# Shaping a nanobody against YtxJ

The target is the bacillithiol system redox-active protein YtxJ from an Acidobacteriota bacterium: MVHRVSNTIVTLLQGPSELMVLDSAEVLEDAIATSEERLVLLFKHSVTCGTSAQAYDELLGHLSTGQHTTQYVIVTVQTHRDLSDAVAARFKVRHETPQTLLIHKGQVVWEASHFSVTAETIKSAIDRYAPNRSMA

The starting binder is a nanobody, numbered sequentially along its chain: QVQLVETGGGLVQPGGSLRLSCTASGFNLGFYPMTWYRQAPGKQRELVAVINASGDKTNYTDSVRGRFTISRDNTKNMVYLQMNSLKPEDTAVYYCNVLFIPSWGQGTQVTVSS

Predicted structure:
Amino acid sequence: MVHRVSNTIVTLLQGPSELMVLDSAEVLEDAIATSEERLVLLFKHSVTCGTSAQAYDELLGHLSTGQHTTQYVIVTVQTHRDLSDAVAARFKVRHETPQTLLIHKGQVVWEASHFSVTAETIKSAIDRYAPNRSMA
Amino acid sequence: QVQLVETGGGLVQPGGSLRLSCTASGFNLGFYPMTWYRQAPGKQRELVAVINASGDKTNYTDSVRGRFTISRDNTKNMVYLQMNSLKPEDTAVYYCNVLFIPSWGQGTQVTVSS
Repeated sequence: MVHRVSNTIVTLLQGPSELMVLDSAEVLEDAIATSEERLVLLFKHSVTCGTSAQAYDELLGHLSTGQHTTQYVIVTVQTHRDLSDAVAARFKVRHETPQTLLIHKGQVVWEASHFSVTAETIKSAIDRYAPNRSMA
Repeated sequence: QVQLVETGGGLVQPGGSLRLSCTASGFNLGFYPMTWYRQAPGKQRELVAVINASGDKTNYTDSVRGRFTISRDNTKNMVYLQMNSLKPEDTAVYYCNVLFIPSWGQGTQVTVSS
């Protein structure tokens, strides 16, 4: 049983070490390098967008569901517009907020935007694209 | 422009009380869970309390449970930390934060000393 509000509180108290803030070009390059070994999920956030706040809550709910091998990265347009633009340019994807990009070996393998960003779609995408394909 | 400012710290005796305030500008605080952290000299920053967006769910680190209360007033874009039964080990700079902001404000100093 998962209650997103409760899971969000647990995640915040634990300080999810897996959620990195994209605040420099170095963090972006490190995330791309990490994508060679494991999945990287990059979340584009807008603080002026109610849909983005909802997607953010979904991401926190997902993070609270246990141990993850995926690296999670967040960029906020209002604080780091240049890095948000660099992500769109680097991966050749249309900028959206909210937007999740699942990155493997330096390439976006899955994208979801707006109302498609949910804890369920994130989990399903990670399960589908995990480097060790062990799913039924 | 996205900013969190902490106020309300000070010098108090053991057993005393303080109320800290956190004011947000540049975004609507009401959409987000918020946290209070503290950092004592020579120690790592540690989580103190968290509150969900609507304000009806809270949690605390064990050392403050029962003594500190986090609350929020979304109409004023503010979060509070009521600190009761203060102890010398609560001496620290206190910060409020939302996870997607990578920088910390100046914080507010709380000093508990007889």

The site spans target helices bearing L13, A53 and Y56, strands bearing H45 and I74, and loops around V47 and H80. All structures and binding effects here are computed, and none has been checked by experiment. Each candidate mutates the template, the best design so far.

## 1. P33A

What happens if CDR1's P33 becomes alanine?

Prediction: Computed binding goes down. Proline only grazes target L60, yet with alanine the binder cannot be placed reliably. The ring may matter for loop shape.

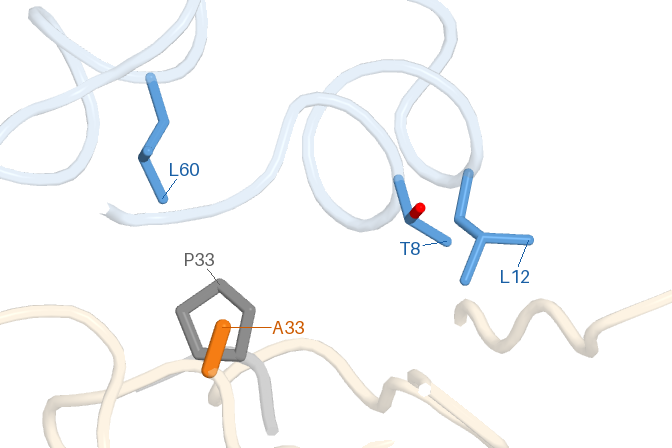
P33A near target T8, L12 and L60, with the old side chain gray, the new one orange and target residues blue. Here and below, any dashes link polar atoms that lie close in one sampled model; the discussion ignores those that don't recur across predictions.

## 2. Y32W

Does tryptophan suit position 32 in CDR1?

Prediction: The candidate underperforms badly in silico. Tyrosine hydrogen-bonds to target H45 and nestles against H45, A53 and Y56. Tryptophan, bulkier and lacking the hydroxyl, yields no dependable binding mode.

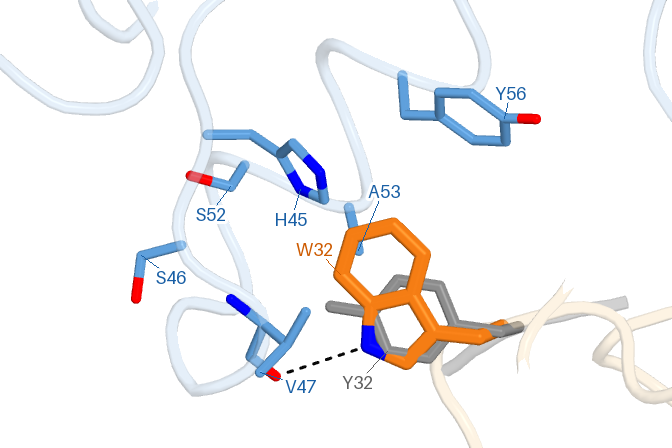
Y32W near target H45, V47, A53 and Y56.

## 3. L29F

How does an aromatic ring fare at CDR1 position 29?

Prediction: It brings a predicted gain, and this becomes the template. Neither side chain holds a target contact, but the binder shifts. Its N28 gains a backbone-to-backbone hydrogen bond with target V47, Y32 reaches V47, and P33 meets target Y56. Binder V2 leaves target T79, and F100 leaves target H45 and V47. Phenylalanine probably acts by reshaping CDR1.

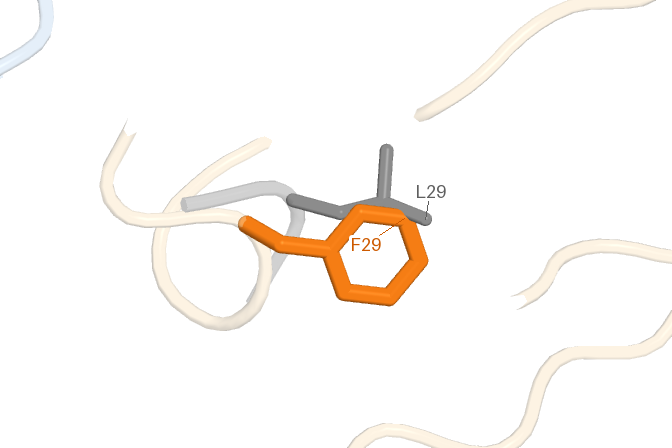
L29F, with no target residue close enough to draw.

## 4. I101F

What about phenylalanine at position 101 in CDR3?

Prediction: The result is a predicted loss. Isoleucine touches target V47 and T76, whereas phenylalanine keeps only V47. Despite new contacts elsewhere, binder Y32 loses target V47 and P102 loses target V21, suggesting that the ring displaces its neighbors.

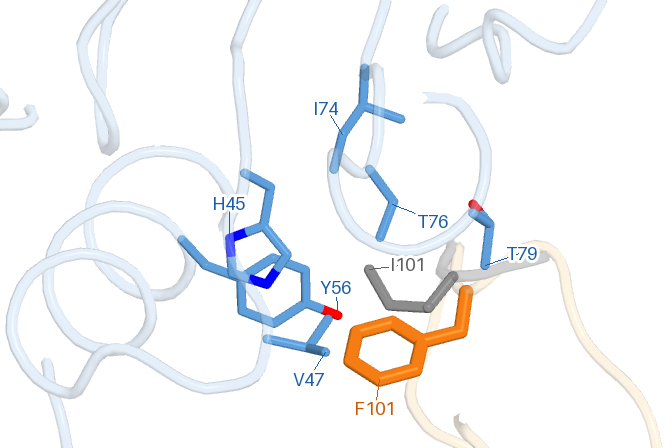
I101F near target V47, T76 and T79.

## 5. Y32F

What does removing the hydroxyl from CDR1's Y32 do?

Prediction: Computed binding falls sharply, and no reliable complex emerges. Phenylalanine keeps the ring but cannot supply the hydroxyl for hydrogen bonding to target H45, so that polar link looks important.

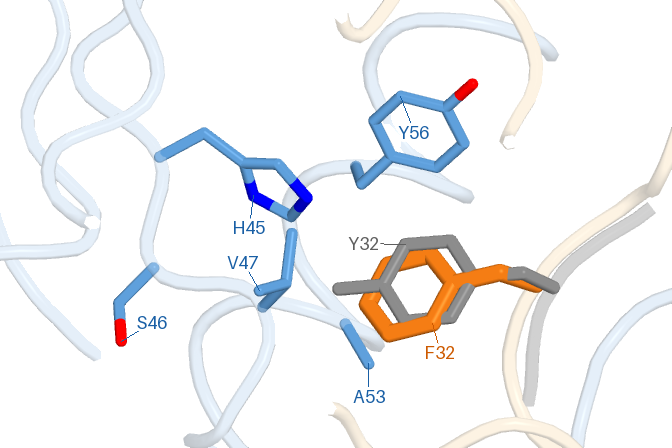
Y32F near target H45, V47, A53 and Y56.

## 6. I101P

Does proline suit CDR3 position 101?

Prediction: The predicted loss is large. Isoleucine rests against target V47 and T76, while proline leaves the binder's placement uncertain. It may cover that patch poorly or distort the loop.

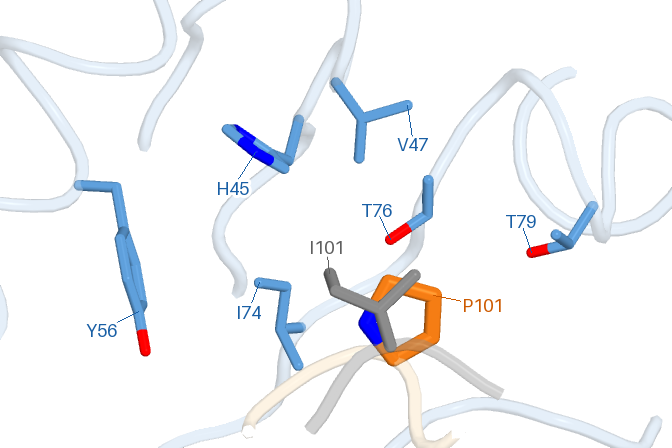
I101P near target V47, Y56 and T76.

## 7. T58D

What does a negative charge do at CDR2 position 58?

Prediction: Computed binding is essentially unchanged, so the template stays. Threonine merely brushes target V10 and aspartate makes no lasting contact, as expected of a peripheral position.

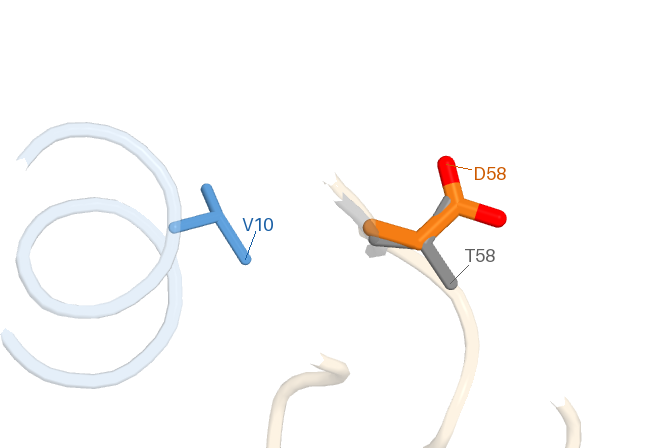
T58D beside target V10.

## 8. L99P

How does proline fare at CDR3 position 99?

Prediction: It outperforms leucine in silico and is carried forward. The backbone hydrogen bond to target Y56 persists, while binder N52 replaces N59 against target V10. Proline may hold the backbone in a shape suited to that bond.

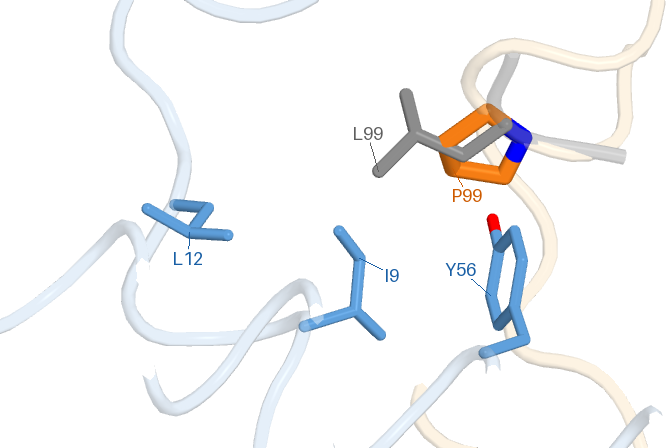
L99P near target I9, L12 and Y56.

## 9. P99V

And valine in place of that CDR3 proline?

Prediction: Computed binding drops steeply. Both leucine and proline support the bond to target Y56, but valine gives no trustworthy complex. Its branching next to the backbone may favor a different loop shape.

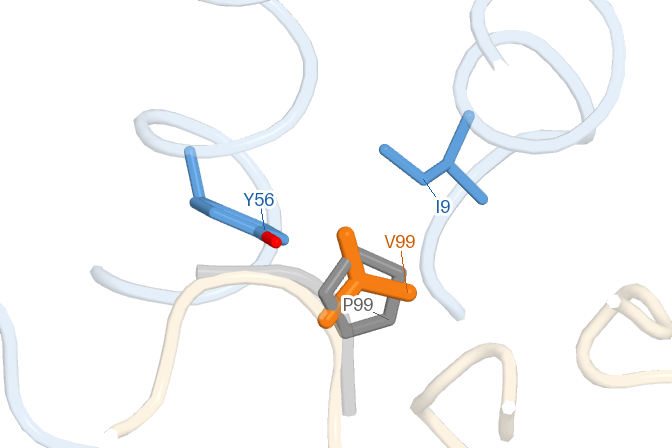
P99V near target I9 and Y56.

## 10. S54H

What changes with histidine at CDR2 position 54?

Prediction: The candidate roughly ties in silico and is not kept. Neither residue steadily engages the target. Binder P33 loses target I9, and V50 and N52 lose target V10, apparently at little cost.

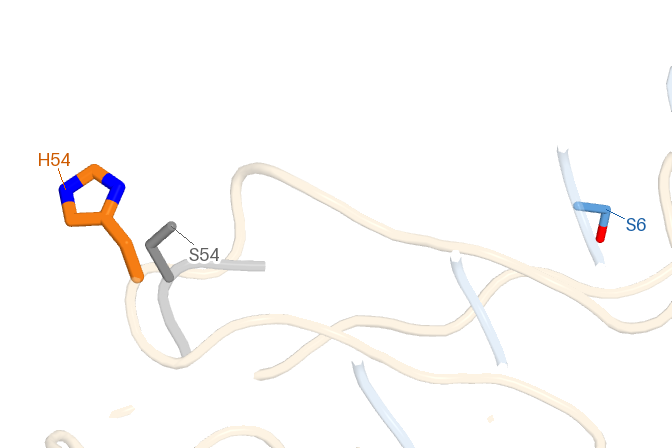
S54H near target S6.

## 11. F100L

How does leucine compare with CDR3's F100?

Prediction: It underperforms by a wide margin in silico. Phenylalanine spans target P16, L19 and L60. Leucine touches L19 and I74 instead, the binder shifts, and its V50 loses target L13. This hydrophobic patch seems to need the broader ring.

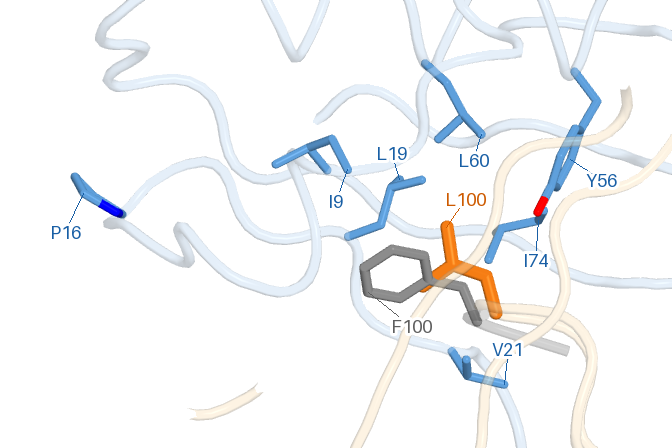
F100L among target P16, L19, L60 and I74.

## 12. N28I and K57I

What do isoleucines at 28 in CDR1 and 57 in CDR2 do together?

Prediction: Computed binding goes up, and both join the template. I28 preserves the backbone bond with target V47 and the contact with T48, adding C49, a plausible nonpolar partner. I57 gives up lysine's contacts with target N7 and V10. Neither mutation can be credited alone.

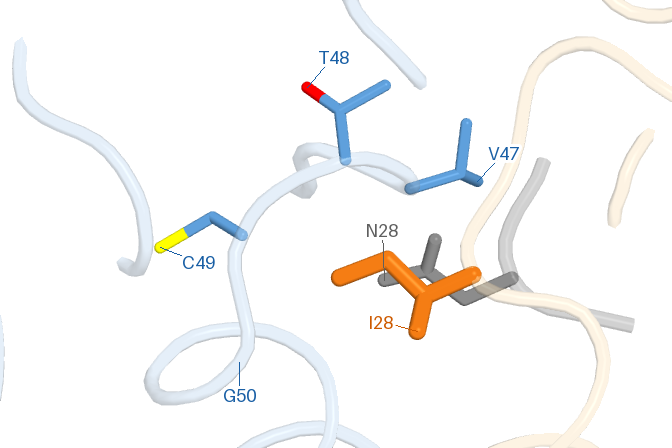
N28I near target V47, T48 and C49.

## 13. N59H and P102A

What follows from histidine at CDR2 position 59 plus alanine at CDR3 position 102?

Prediction: The pair brings a large predicted loss. Histidine drops asparagine's hydrogen bond to target N7 and its contact with V10. Proline lies against target V21 and H80, but the smaller alanine only skims H80. Either change could be responsible.

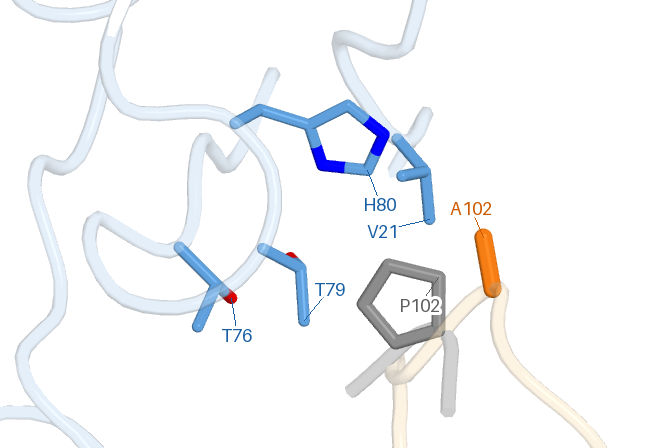
P102A near target V21, T79 and H80.

## 14. Y32R and F100L

What if CDR1 takes arginine at 32 while CDR3 takes leucine at 100?

Prediction: Computed binding plunges, with no credible placement. The mutations remove the tyrosine bonded to target H45 and the ring covering target L12, L13, L19 and L60. F100L already fares badly alone, so arginine's share is unclear.

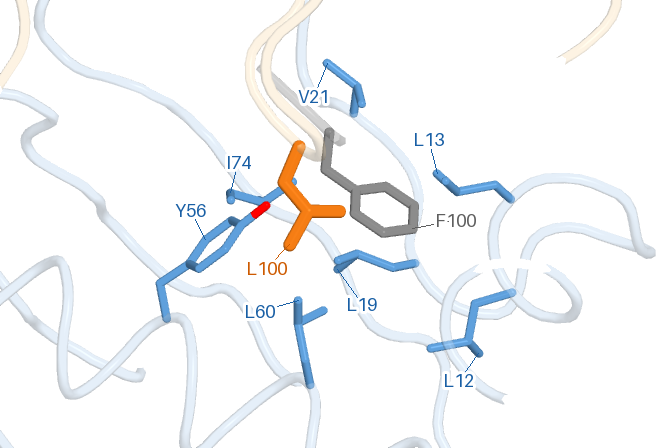
F100L near target L12, L13, L19 and L60, with the variant overlaid on the earlier design's pose.

## 15. N59Y

Does tyrosine suit CDR2 position 59?

Prediction: It delivers a predicted gain and enters the template. Asparagine's links to target N7 and V10 give way to contacts with I9 and L13, while binder I101 loses target T76. An aromatic ring against this hydrophobic helix face seems worth more than the hydrogen bond.

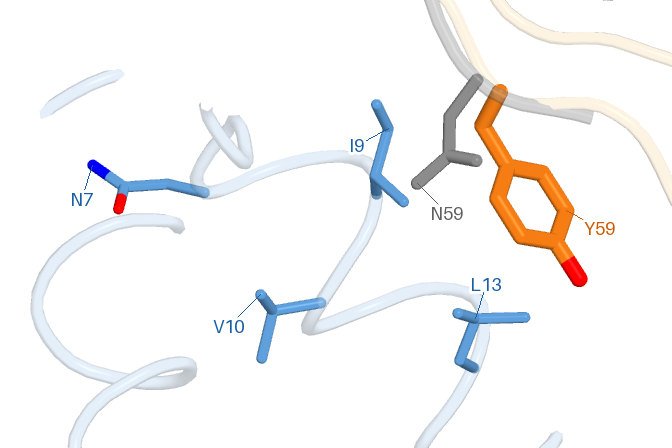
N59Y near target N7, I9, V10 and L13.

## 16. P102Y

Does tyrosine suit CDR3 position 102?

Prediction: It underperforms severely in silico. Proline fits against target V21, T79 and H80, while tyrosine retains only V21. A compact, rigid ring probably matches this spot better.

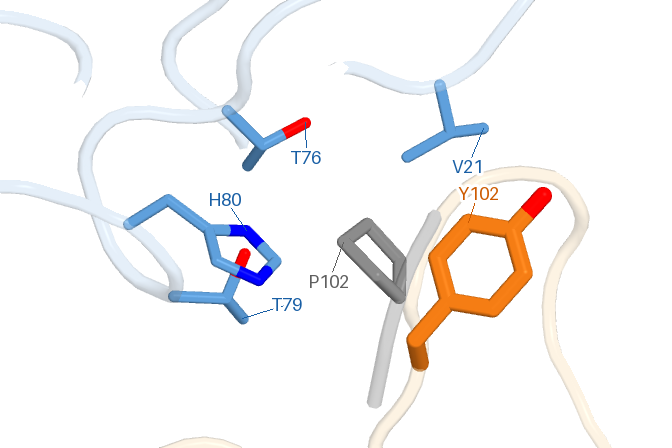
P102Y near target V21, T79 and H80.

## 17. F27W and Y32F

How does CDR1 respond to tryptophan at 27 with phenylalanine at 32?

Prediction: Computed binding goes far down. W27 loses target V47, and F32 loses the hydrogen bond to target H45 and the contact with A53. Binder F31 gains target C49 and I57 gains target S6, but I28 lets go of target V47, T48 and C49. Y32F is damaging alone, leaving tryptophan's role uncertain.

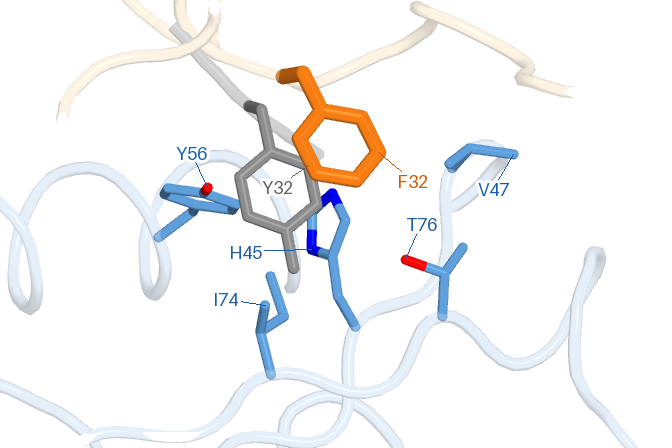
Y32F near target H45, V47 and Y56, with the old binder overlaid on the new pose.

## 18. I101F

How does phenylalanine at CDR3 position 101 fare in the current template?

Prediction: Again there is a predicted loss. Both side chains touch target V47, and binder P102 gains target T76. However, binder Y32, F100 and P102 lose target V47, L12 and V21 respectively, which again suggests crowding.

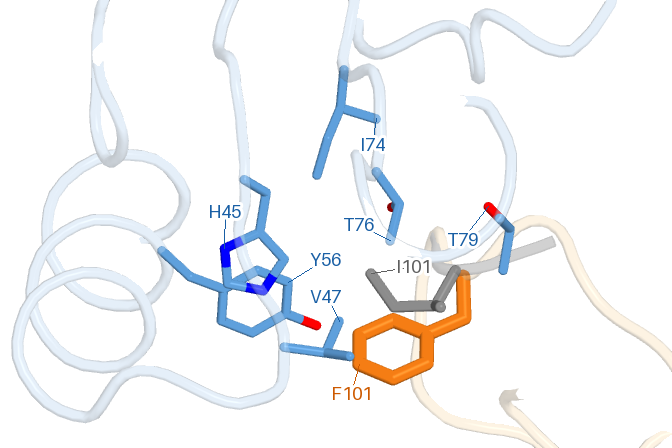
I101F near target V47, Y56 and T76.

## The resulting design

Candidate 15 is the overall best. It carries N28I, L29F, K57I, L99P and N59Y, has a confidently modeled interface, and far outperforms the start in silico.

Its sequence is: QVQLVETGGGLVQPGGSLRLSCTASGFIFGFYPMTWYRQAPGKQRELVAVINASGDITYYTDSVRGRFTISRDNTKNMVYLQMNSLKPEDTAVYYCNVPFIPSWGQGTQVTVSS

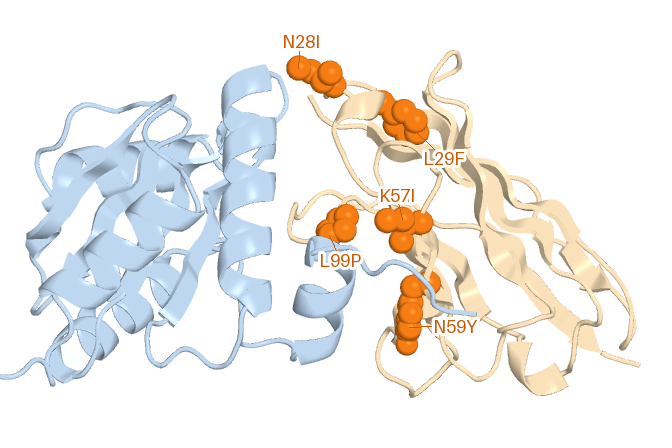
The final complex, with the target pale blue, the binder pale orange and side chains that differ from the start as orange spheres.

## What this target wants

In CDR1, the predictions favor tyrosine at 32, hydrogen-bonded to target H45, and a backbone bond from position 28 to target V47. Phenylalanine at 29 and proline at 33 appear to support that arrangement.

In CDR3, they favor proline at 99, bonded through its backbone to target Y56, and phenylalanine at 100 over target L12, L19 and L60. Isoleucine suits 101, beside target V47, and proline suits 102, against target V21, T79 and H80.

In CDR2, they favor tyrosine at 59 against target I9 and L13. Binder D56 also forms a modeled salt bridge with target R4, though no mutation probes it, and the changes at binder positions 54 and 58 make little difference.

The predictions argue against replacing binder Y32, shrinking P33 or F100, placing valine at 99 or proline at 101, and putting aromatic bulk at 101 or 102.